# Mutations in a minibinder against zebrafish methyltransferase-like 26 B

The target is methyltransferase-like 26 B from Danio rerio.

Target sequence: MLLSPAAERSQGSLLSVIMEILKDQSHRELFGLELGSGTGQHVVHFAQEMPFVTWLPSDTKEESRNSIRAYIEATKAKTVLEPVHLDASEPWDKWAGLPQNSCDIILAINLLQYTPFSTAEGVFKGSGQILKQNGLLMTYGPYAINGTITPICNEQLDETLRQMNPEWGLPDIDVLRQLAFSNGMRMERMIEMPESNKCLVFRKL

Starting binder sequence: SEEPPSREEVKDEMRKFFSRRLQELAEELAAVEAGDSDSPMTAAQLRARIRRLAKLKRTLMDEYQ

Predicted starting complex, target first:
Amino acid sequence: MLLSPAAERSQGSLLSVIMEILKDQSHRELFGLELGSGTGQHVVHFAQEMPFVTWLPSDTKEESRNSIRAYIEATKAKTVLEPVHLDASEPWDKWAGLPQNSCDIILAINLLQYTPFSTAEGVFKGSGQILKQNGLLMTYGPYAINGTITPICNEQLDETLRQMNPEWGLPDIDVLRQLAFSNGMRMERMIEMPESNKCLVFRKL
Amino acid sequence: SEEPPSREEVKDEMRKFFSRRLQELAEELAAVEAGDSDSPMTAAQLRARIRRLAKLKRTLMDEYQ
Repeated sequence: MLLSPAAERSQGSLLSVIMEILKDQSHRELFGLELGSGTGQHVVHFAQEMPFVTWLPSDTKEESRNSIRAYIEATKAKTVLEPVHLDASEPWDKWAGLPQNSCDIILAINLLQYTPFSTAEGVFKGSGQILKQNGLLMTYGPYAINGTITPICNEQLDETLRQMNPEWGLPDIDVLRQLAFSNGMRMERMIEMPESNKCLVFRKL
Repeated sequence: SEEPPSREEVKDEMRKFFSRRLQELAEELAAVEAGDSDSPMTAAQLRARIRRLAKLKRTLMDEYQ
């Protein structure tokens, strides 16, 4: 079981947002996909607090999938499936064998900043296919807006990420909005979060 | 080093998962109806949840074909 202090700090505010955007759906059983689940700390926390959602966690790293399995066992989570390998940069037909129009919600938490832009392209193309009509994609992390990064700590993070990998960095909300539109989704909400982060909520039309 | 699962493997794991969940809820319902449970849900709430979860399972399985 891997520990993530960042996930521990963010899980409460993320839960509040997810519960808010799903508040009129609690009379339904929902199916959700998490891309880049990492340690599994978020998905098991969400499952405990939102029992009407069944989650499929995923990650490209075997180490991460082992951590997710350990969190499921330790928490006795009943609404979290076994984690699957999923590389979101791949075409949707390689997204863990999921059928089109199957998911009510897709989460990408701190994923787009630590991956090449081809991953962002894959997330929106894949979500456009895998989401049900009126389904939601939520992305979370720090962003650029119209080519500008604020505050200075986010600008420094962007520079640090690009030094670690020149293809990494803070994605631009205006670019993501257009990418969503090209894939049959509209950006419905932009929610300010602690530590100069944001949730972006996209709806499949 | 694990190979990605096939579409049929993922479908089968989902079917098993939902079937197990439905059986667990049915057992909880039976216990509540017998007066032997400290479940936070009423029998009516459990029946409604079983119906909704069965619908989710059926819809997901149908989307595979």

All structures and binding effects described here are computed predictions, not experimental measurements.

1. The first mutation, S1H, replaces the binder's N-terminal serine, which has no steady contact with the target. The variant scores above the starting design and becomes the current lead. His1 makes no lasting contact either, so the contacts do not explain the gain.

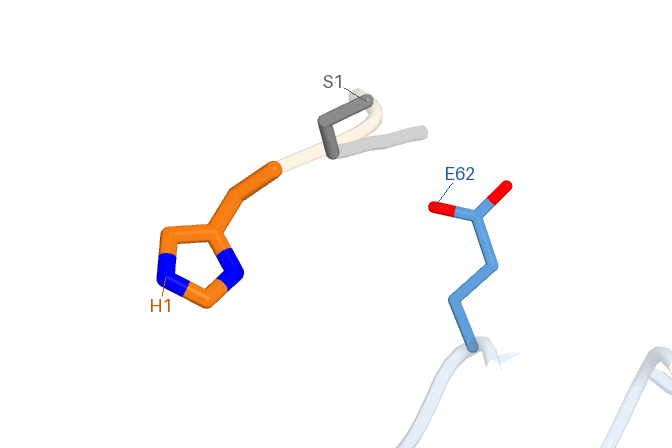
S1H near target Glu62, with the old side chain in gray, the new one in orange and the target in blue. The close-ups each come from a single predicted structure, whose polar contacts are dashed; the text counts only contacts that most of the models share.

2. In the binder's second helix, L60Y replaces a leucine that rests against target Phe31 and Ser102. The mutation is predicted to be severely damaging and is dropped. The binder can no longer be placed on the target with confidence, perhaps because the space that fits leucine cannot hold a larger, rigid ring.

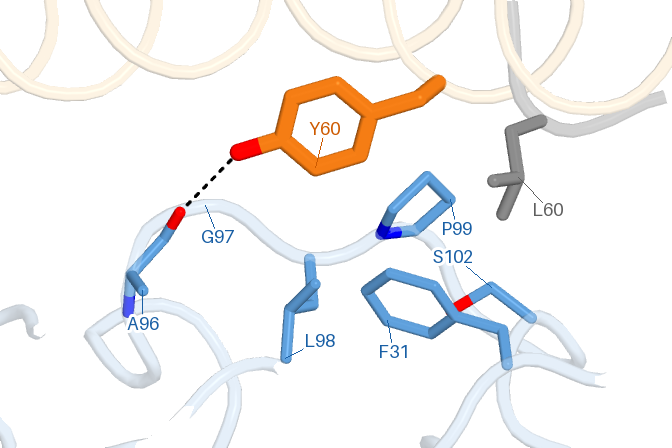
L60Y among target Phe31, Ala96, Gly97, Leu98, Pro99 and Ser102.

3. This trial combines F18H, L60W and Y64A. Binder Phe18 touches target Thr54, Leu60 meets target Phe31 and Ser102, and Tyr64 lies against target Pro99 while hydrogen bonding to the Gly97 backbone. The variant scores far below the current lead and is discarded. No reliable bound arrangement emerges. A bulky ring at position 60 is again a suspect, although the other mutations may contribute.

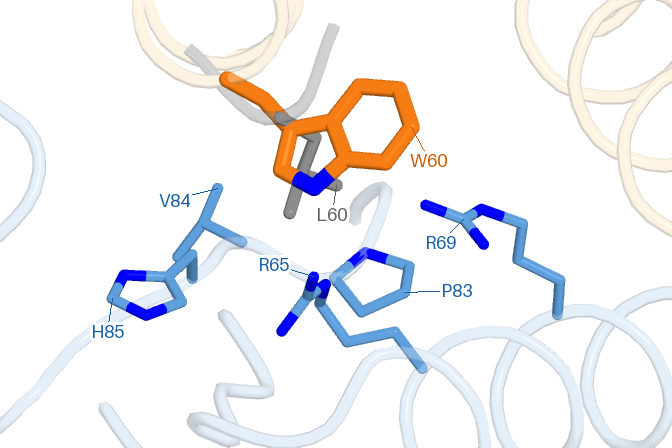
L60W with target Arg65, Arg69, Pro83, Val84 and His85, the earlier binder superimposed on the variant.

4. E2N and E63L replace two binder glutamates. Glu2, in the N-terminal loop, forms a salt bridge with target Arg65 but also lies near target Glu62; Glu63, in the second helix, touches target Pro99. The pair is predicted to be advantageous, and both are carried forward. The Asn2 backbone hydrogen bonds to target His85, which binder Pro4 now also touches, and Leu63 covers target Pro99 and Ser102, though binder Tyr64 loses its hydrogen bond. Relief of charge repulsion and better nonpolar packing are both plausible causes.

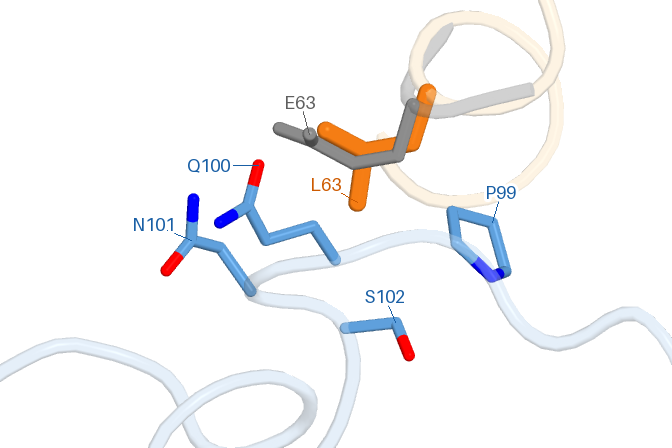
E63L beside target Pro99, Gln100, Asn101 and Ser102.

5. E13R, M14I and L63K are tested together. In the first helix, Glu13 grazes target Leu81 and Met14 lies against target Phe31 and Leu81; in the second, Leu63 covers target Pro99 and Ser102. The variant scores level with the current lead and is not adopted. Arg13 forms a salt bridge with target Glu82, and Lys63 keeps leucine's contacts while hydrogen bonding to the target's Asn101 backbone. Ile14 only brushes the target, however, and binder Pro4, Arg7 and Arg21 lose contacts, so gains and losses may cancel.

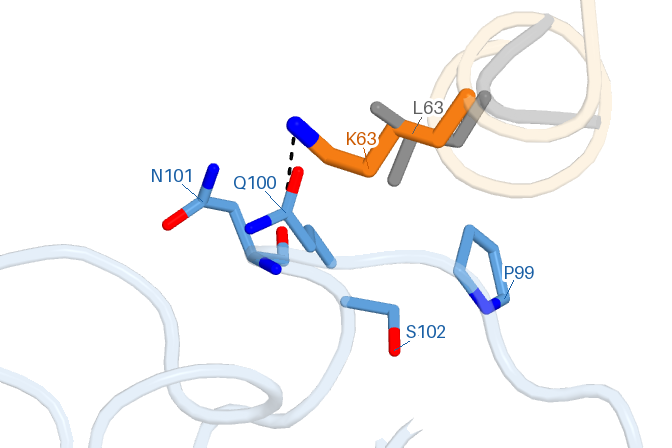
L63K beside target Pro99, Gln100, Asn101 and Ser102.

6. P4Y replaces the loop proline that touches target His85. It is predicted to be tolerated without benefit, so proline stays. Tyr4 keeps the His85 contact, reaches target Glu90 and Lys94, and hydrogen bonds to Glu90, while binder Arg7 loses a hydrogen bond to the target's Gly97 backbone. A new surface hydrogen bond may be worth little because both partners must give up bonds to water.

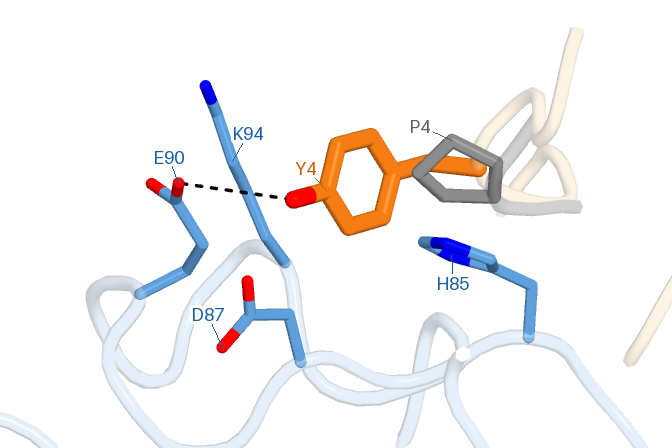
P4Y with target His85, Asp87, Glu90 and Lys94.

7. M14I is now tested alone, replacing the methionine that meets target Phe31 and Leu81. The variant is expected to bind about as well as the current lead, which is retained. The shorter, branched isoleucine only skims target Phe31, Leu81 and Leu98, and binder Tyr64 regains its hydrogen bond to target Gly97. Close packing at position 14 appears not to be essential.

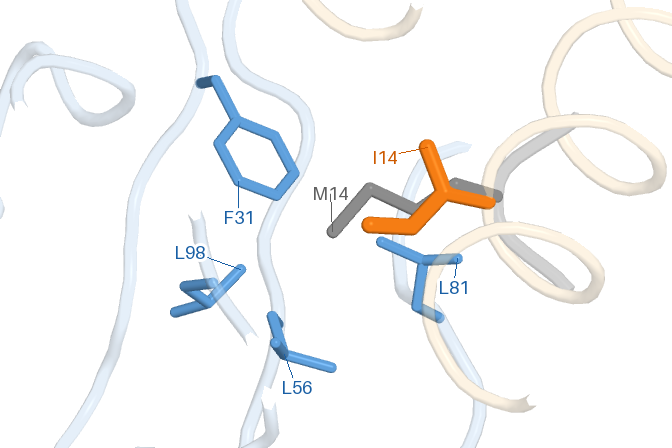
M14I among target Phe31, Leu56, Leu81 and Leu98.

8. S6T, R7P and V10M cluster where the binder's loop enters the first helix. Ser6 has no steady target contact, Arg7 touches target Gly97 and hydrogen bonds to its backbone, and Val10 rests on target Ala96. The variant is expected to be a stronger binder and becomes the current lead. Met10 spans target Leu56, Ala96 and Gly97; that glycine also lies under binder Pro7, is grazed by Thr6, and gains hydrogen bonds to the Pro5 backbone and Tyr64. Binder Met14 loses touch with target Leu81. Methionine's longer reach may fill the surface better, and proline may steady the start of the helix, but the trial cannot separate these effects.

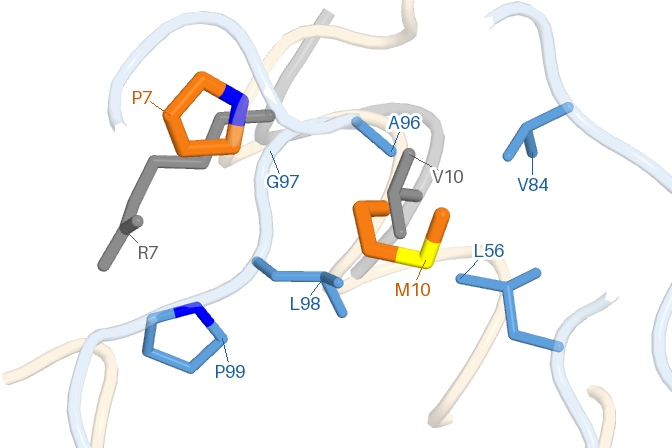
V10M and R7P with target Leu56, Val84, Ala96, Gly97, Leu98 and Pro99.

9. R52N shortens a second-helix arginine that hydrogen bonds to the backbone of target His27 and lies along Arg28 and Glu29. The mutation is predicted to be tolerated, and the current lead is unchanged. Asn52 preserves the hydrogen bond and the Glu29 contact, while binder Arg49 settles against target Pro51. Neither arginine's length nor its charge seems necessary at position 52.

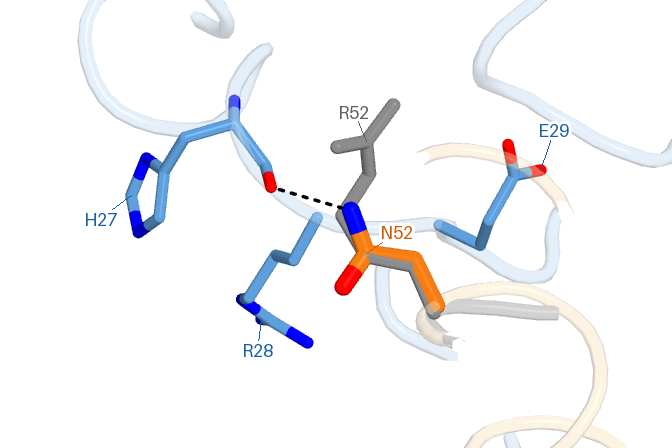
R52N beside target His27, Arg28 and Glu29.

10. Y64M replaces the tyrosine that lies on target Pro99 and hydrogen bonds to the Gly97 backbone. The variant scores about the same as the current lead, so tyrosine remains. Met64 keeps the Pro99 contact without the hydrogen bond, and binder Met10 extends to target Leu98. Covering the proline probably matters more than supplying a hydroxyl group.

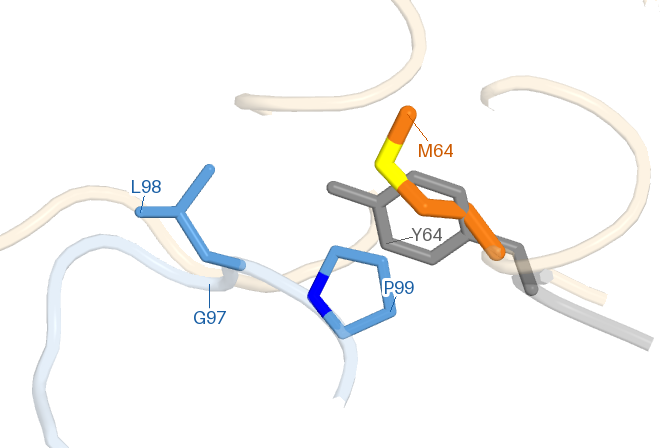
Y64M beside target Gly97, Leu98 and Pro99.

11. M14Y and E24Y put two tyrosines on the first helix, where Met14 contacts target Phe31 and Glu24 only just reaches target Lys78. This variant is expected to be a much weaker binder and is set aside. Tyr14 touches target Phe31 and Leu81, and Tyr24 has no steady partner. Binder Met10 leaves target Ala96 and Gly97 for Val84, and the binder's His1 backbone loses a hydrogen bond to target Arg65. Since isoleucine is tolerated at position 14, the larger ring may be displacing its neighbors, though E24Y could share the blame.

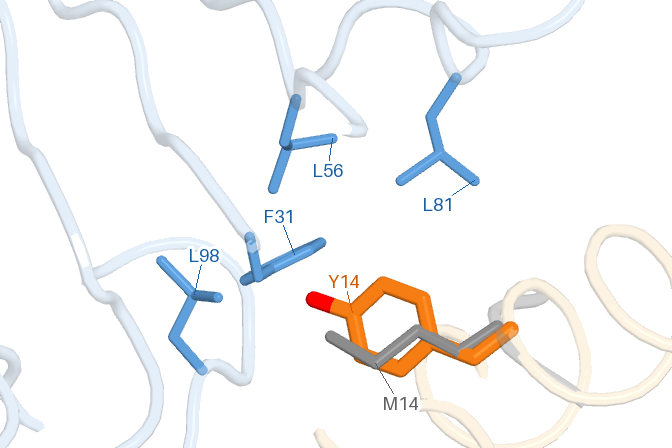
M14Y among target Phe31, Leu56, Leu81 and Leu98.

12. Q45E, R52N and L63A all fall in the second helix. Gln45 has no steady target contact, Arg52 engages target His27 through Glu29, and Leu63 covers target Pro99 and Ser102. Together they are predicted to be neutral, and none is kept. Asn52 behaves as in trial 9, Glu45 finds no partner, and Ala63 still touches target Pro99, while binder Leu56 gains contact with target Leu30 and Phe31. A large side chain seems unnecessary at position 63, which weakens the packing explanation for trial 4.

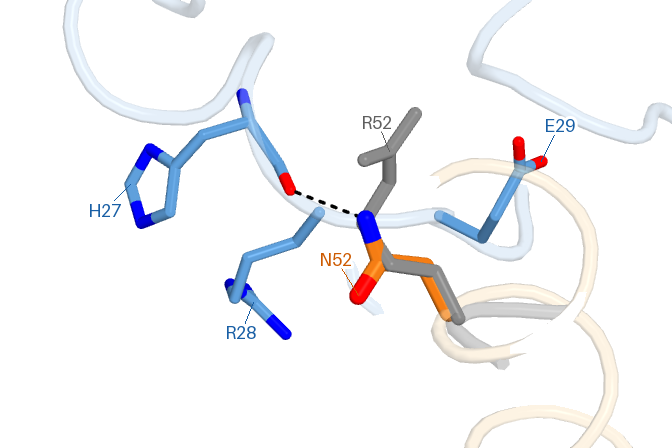
R52N with target His27, Arg28 and Glu29.

13. H1S, R52G and Y64F alter widely separated sites. The His1 backbone hydrogen bonds to target Arg65, Arg52 engages target His27 through Glu29, and Tyr64 contacts target Gly97 and Pro99. The variant scores on a par with the current lead and is not carried forward. Ser1 keeps the backbone bond, Gly52 scarcely reaches target Glu29, and Phe64 stays on target Pro99 without a hydrogen bond. New contacts from binder Pro4 and Met10 to target Lys94 and Leu98, respectively, may compensate. In this setting, the benefit of histidine seen in trial 1 is not evident.

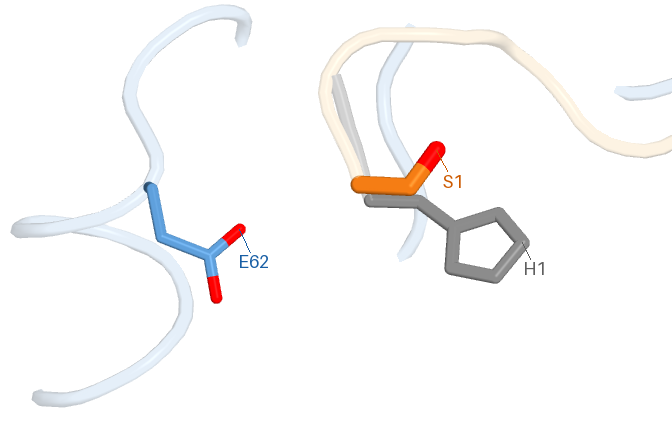
H1S near target Glu62.

14. A48T changes a second-helix alanine with no steady target contact. Predicted binding is essentially unchanged, and alanine stays. Thr48 also finds no partner. Binder Arg21 loses its hydrogen bond to the target's Lys78 backbone, and binder Arg52 loses its packing against target Arg28 and Glu29, suggesting that these contacts contribute little.

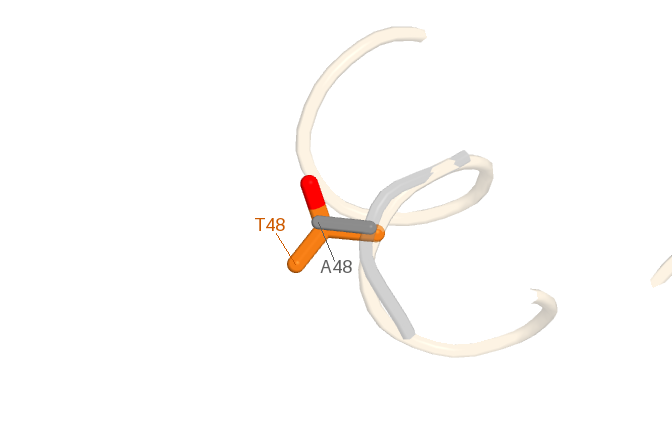
A48T on the binder, with no target residue close enough to be drawn.

15. This trial joins H1D, F17T and L56H. The His1 backbone bonds to target Arg65, Phe17 nestles among target Thr54, Thr79, Val80 and Leu81, and binder Leu56 touches target Glu29. The combination is predicted to be damaging and is rejected. Asp1 keeps the backbone bond, and His56 touches target Glu29 and Leu30 and hydrogen bonds to the Glu29 backbone. Thr17, however, retains only target Leu81, and binder Arg21 lets go of target Lys78. Loss of the phenyl ring's broad packing is the likeliest cause, although no variant tests it alone.

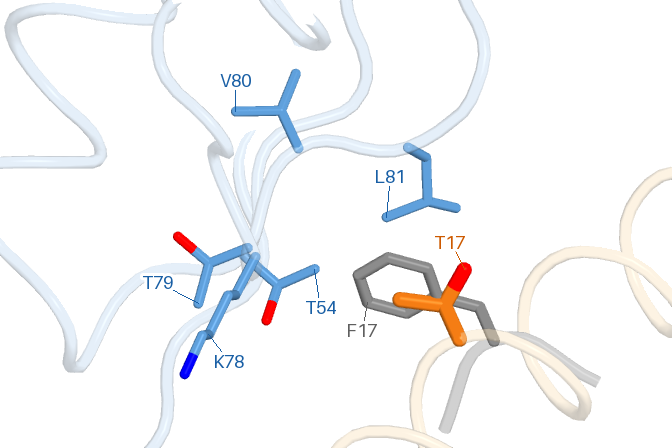
F17T with target Thr54, Lys78, Thr79, Val80 and Leu81.

16. P7L replaces the proline that sits against target Gly97 at the start of the first helix. The variant is expected to be neither a stronger nor a weaker binder, and proline is retained. Leu7 makes only glancing contact with target Gly97, while binder Arg49 gains packing against target Pro51. Proline thus seems dispensable, which points toward V10M or S6T as the source of the gain in trial 8.

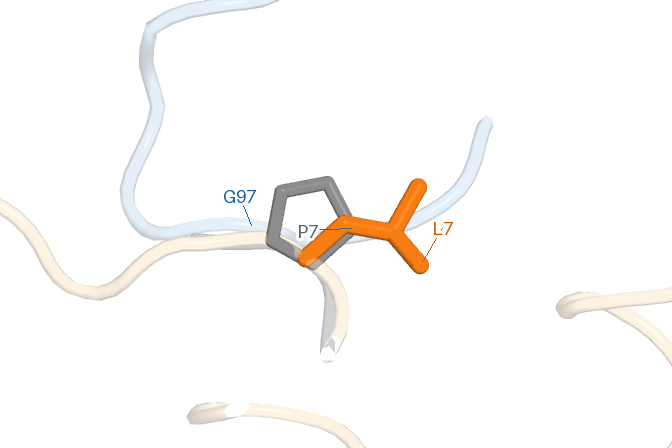
P7L beside target Gly97.

17. F18L replaces a first-helix phenylalanine that rests on target Thr54. The mutation is predicted to be tolerated but brings no gain and is not adopted. Leu18 hardly reaches target Thr54, while binder Met10 and Leu56 pick up contacts with target Leu98 and Leu30, respectively. The ring at position 18 appears to be a minor contributor.

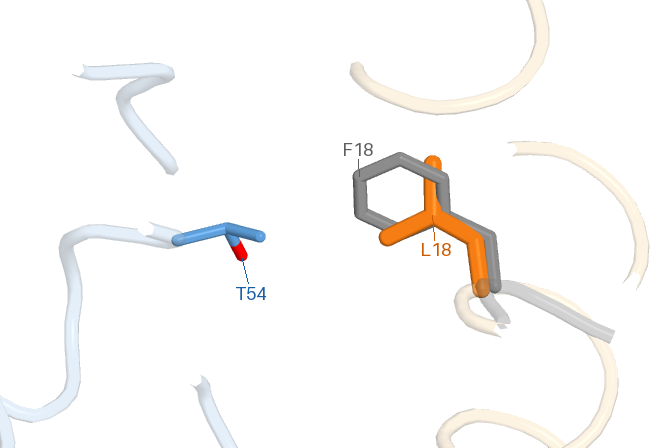
F18L beside target Thr54.

The best design overall is the variant from trial 8, which carries S1H, E2N, S6T, R7P, V10M and E63L. It scores far above the starting design, and its interface is predicted with confidence.

Final binder sequence: HNEPPTPEEMKDEMRKFFSRRLQELAEELAAVEAGDSDSPMTAAQLRARIRRLAKLKRTLMDLYQ

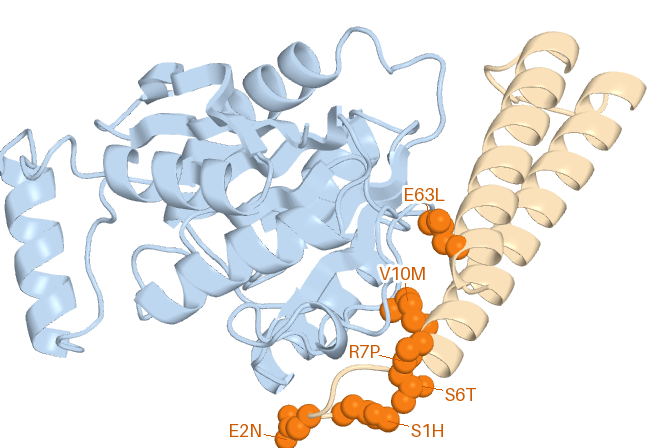
The final complex, with the target in pale blue, the binder in pale orange and the side chains that differ from the start as orange spheres.

For this target, the predictions favor a nonpolar binder face with carefully sized side chains. It includes phenylalanine at position 17 against target Thr54 and Thr79 through Leu81, and methionine at 10 across target Leu56, Ala96 and Gly97, although the evidence for both comes from combined mutations. Near target Phe31, they favor leucine at 60 and methionine or isoleucine at 14. Tyrosine, phenylalanine or methionine at 64 can cover target Pro99.

Around this face, the favored design has neutral residues in place of glutamate at 2 and 63, and its N-terminal backbone hydrogen bonds to target Arg65, His85 and Gly97. Binder Arg49 forms a salt bridge with target Glu29, which binder Leu53 and Leu56 also touch, but these positions are not tested individually. Binder positions 4, 7, 18, 48 and 52 accept the substitutions tried, and added polar contacts do not by themselves improve predicted binding. The predictions argue most clearly against a large aromatic residue at 60 and, less certainly, against tyrosine at 14 or a small polar residue at 17.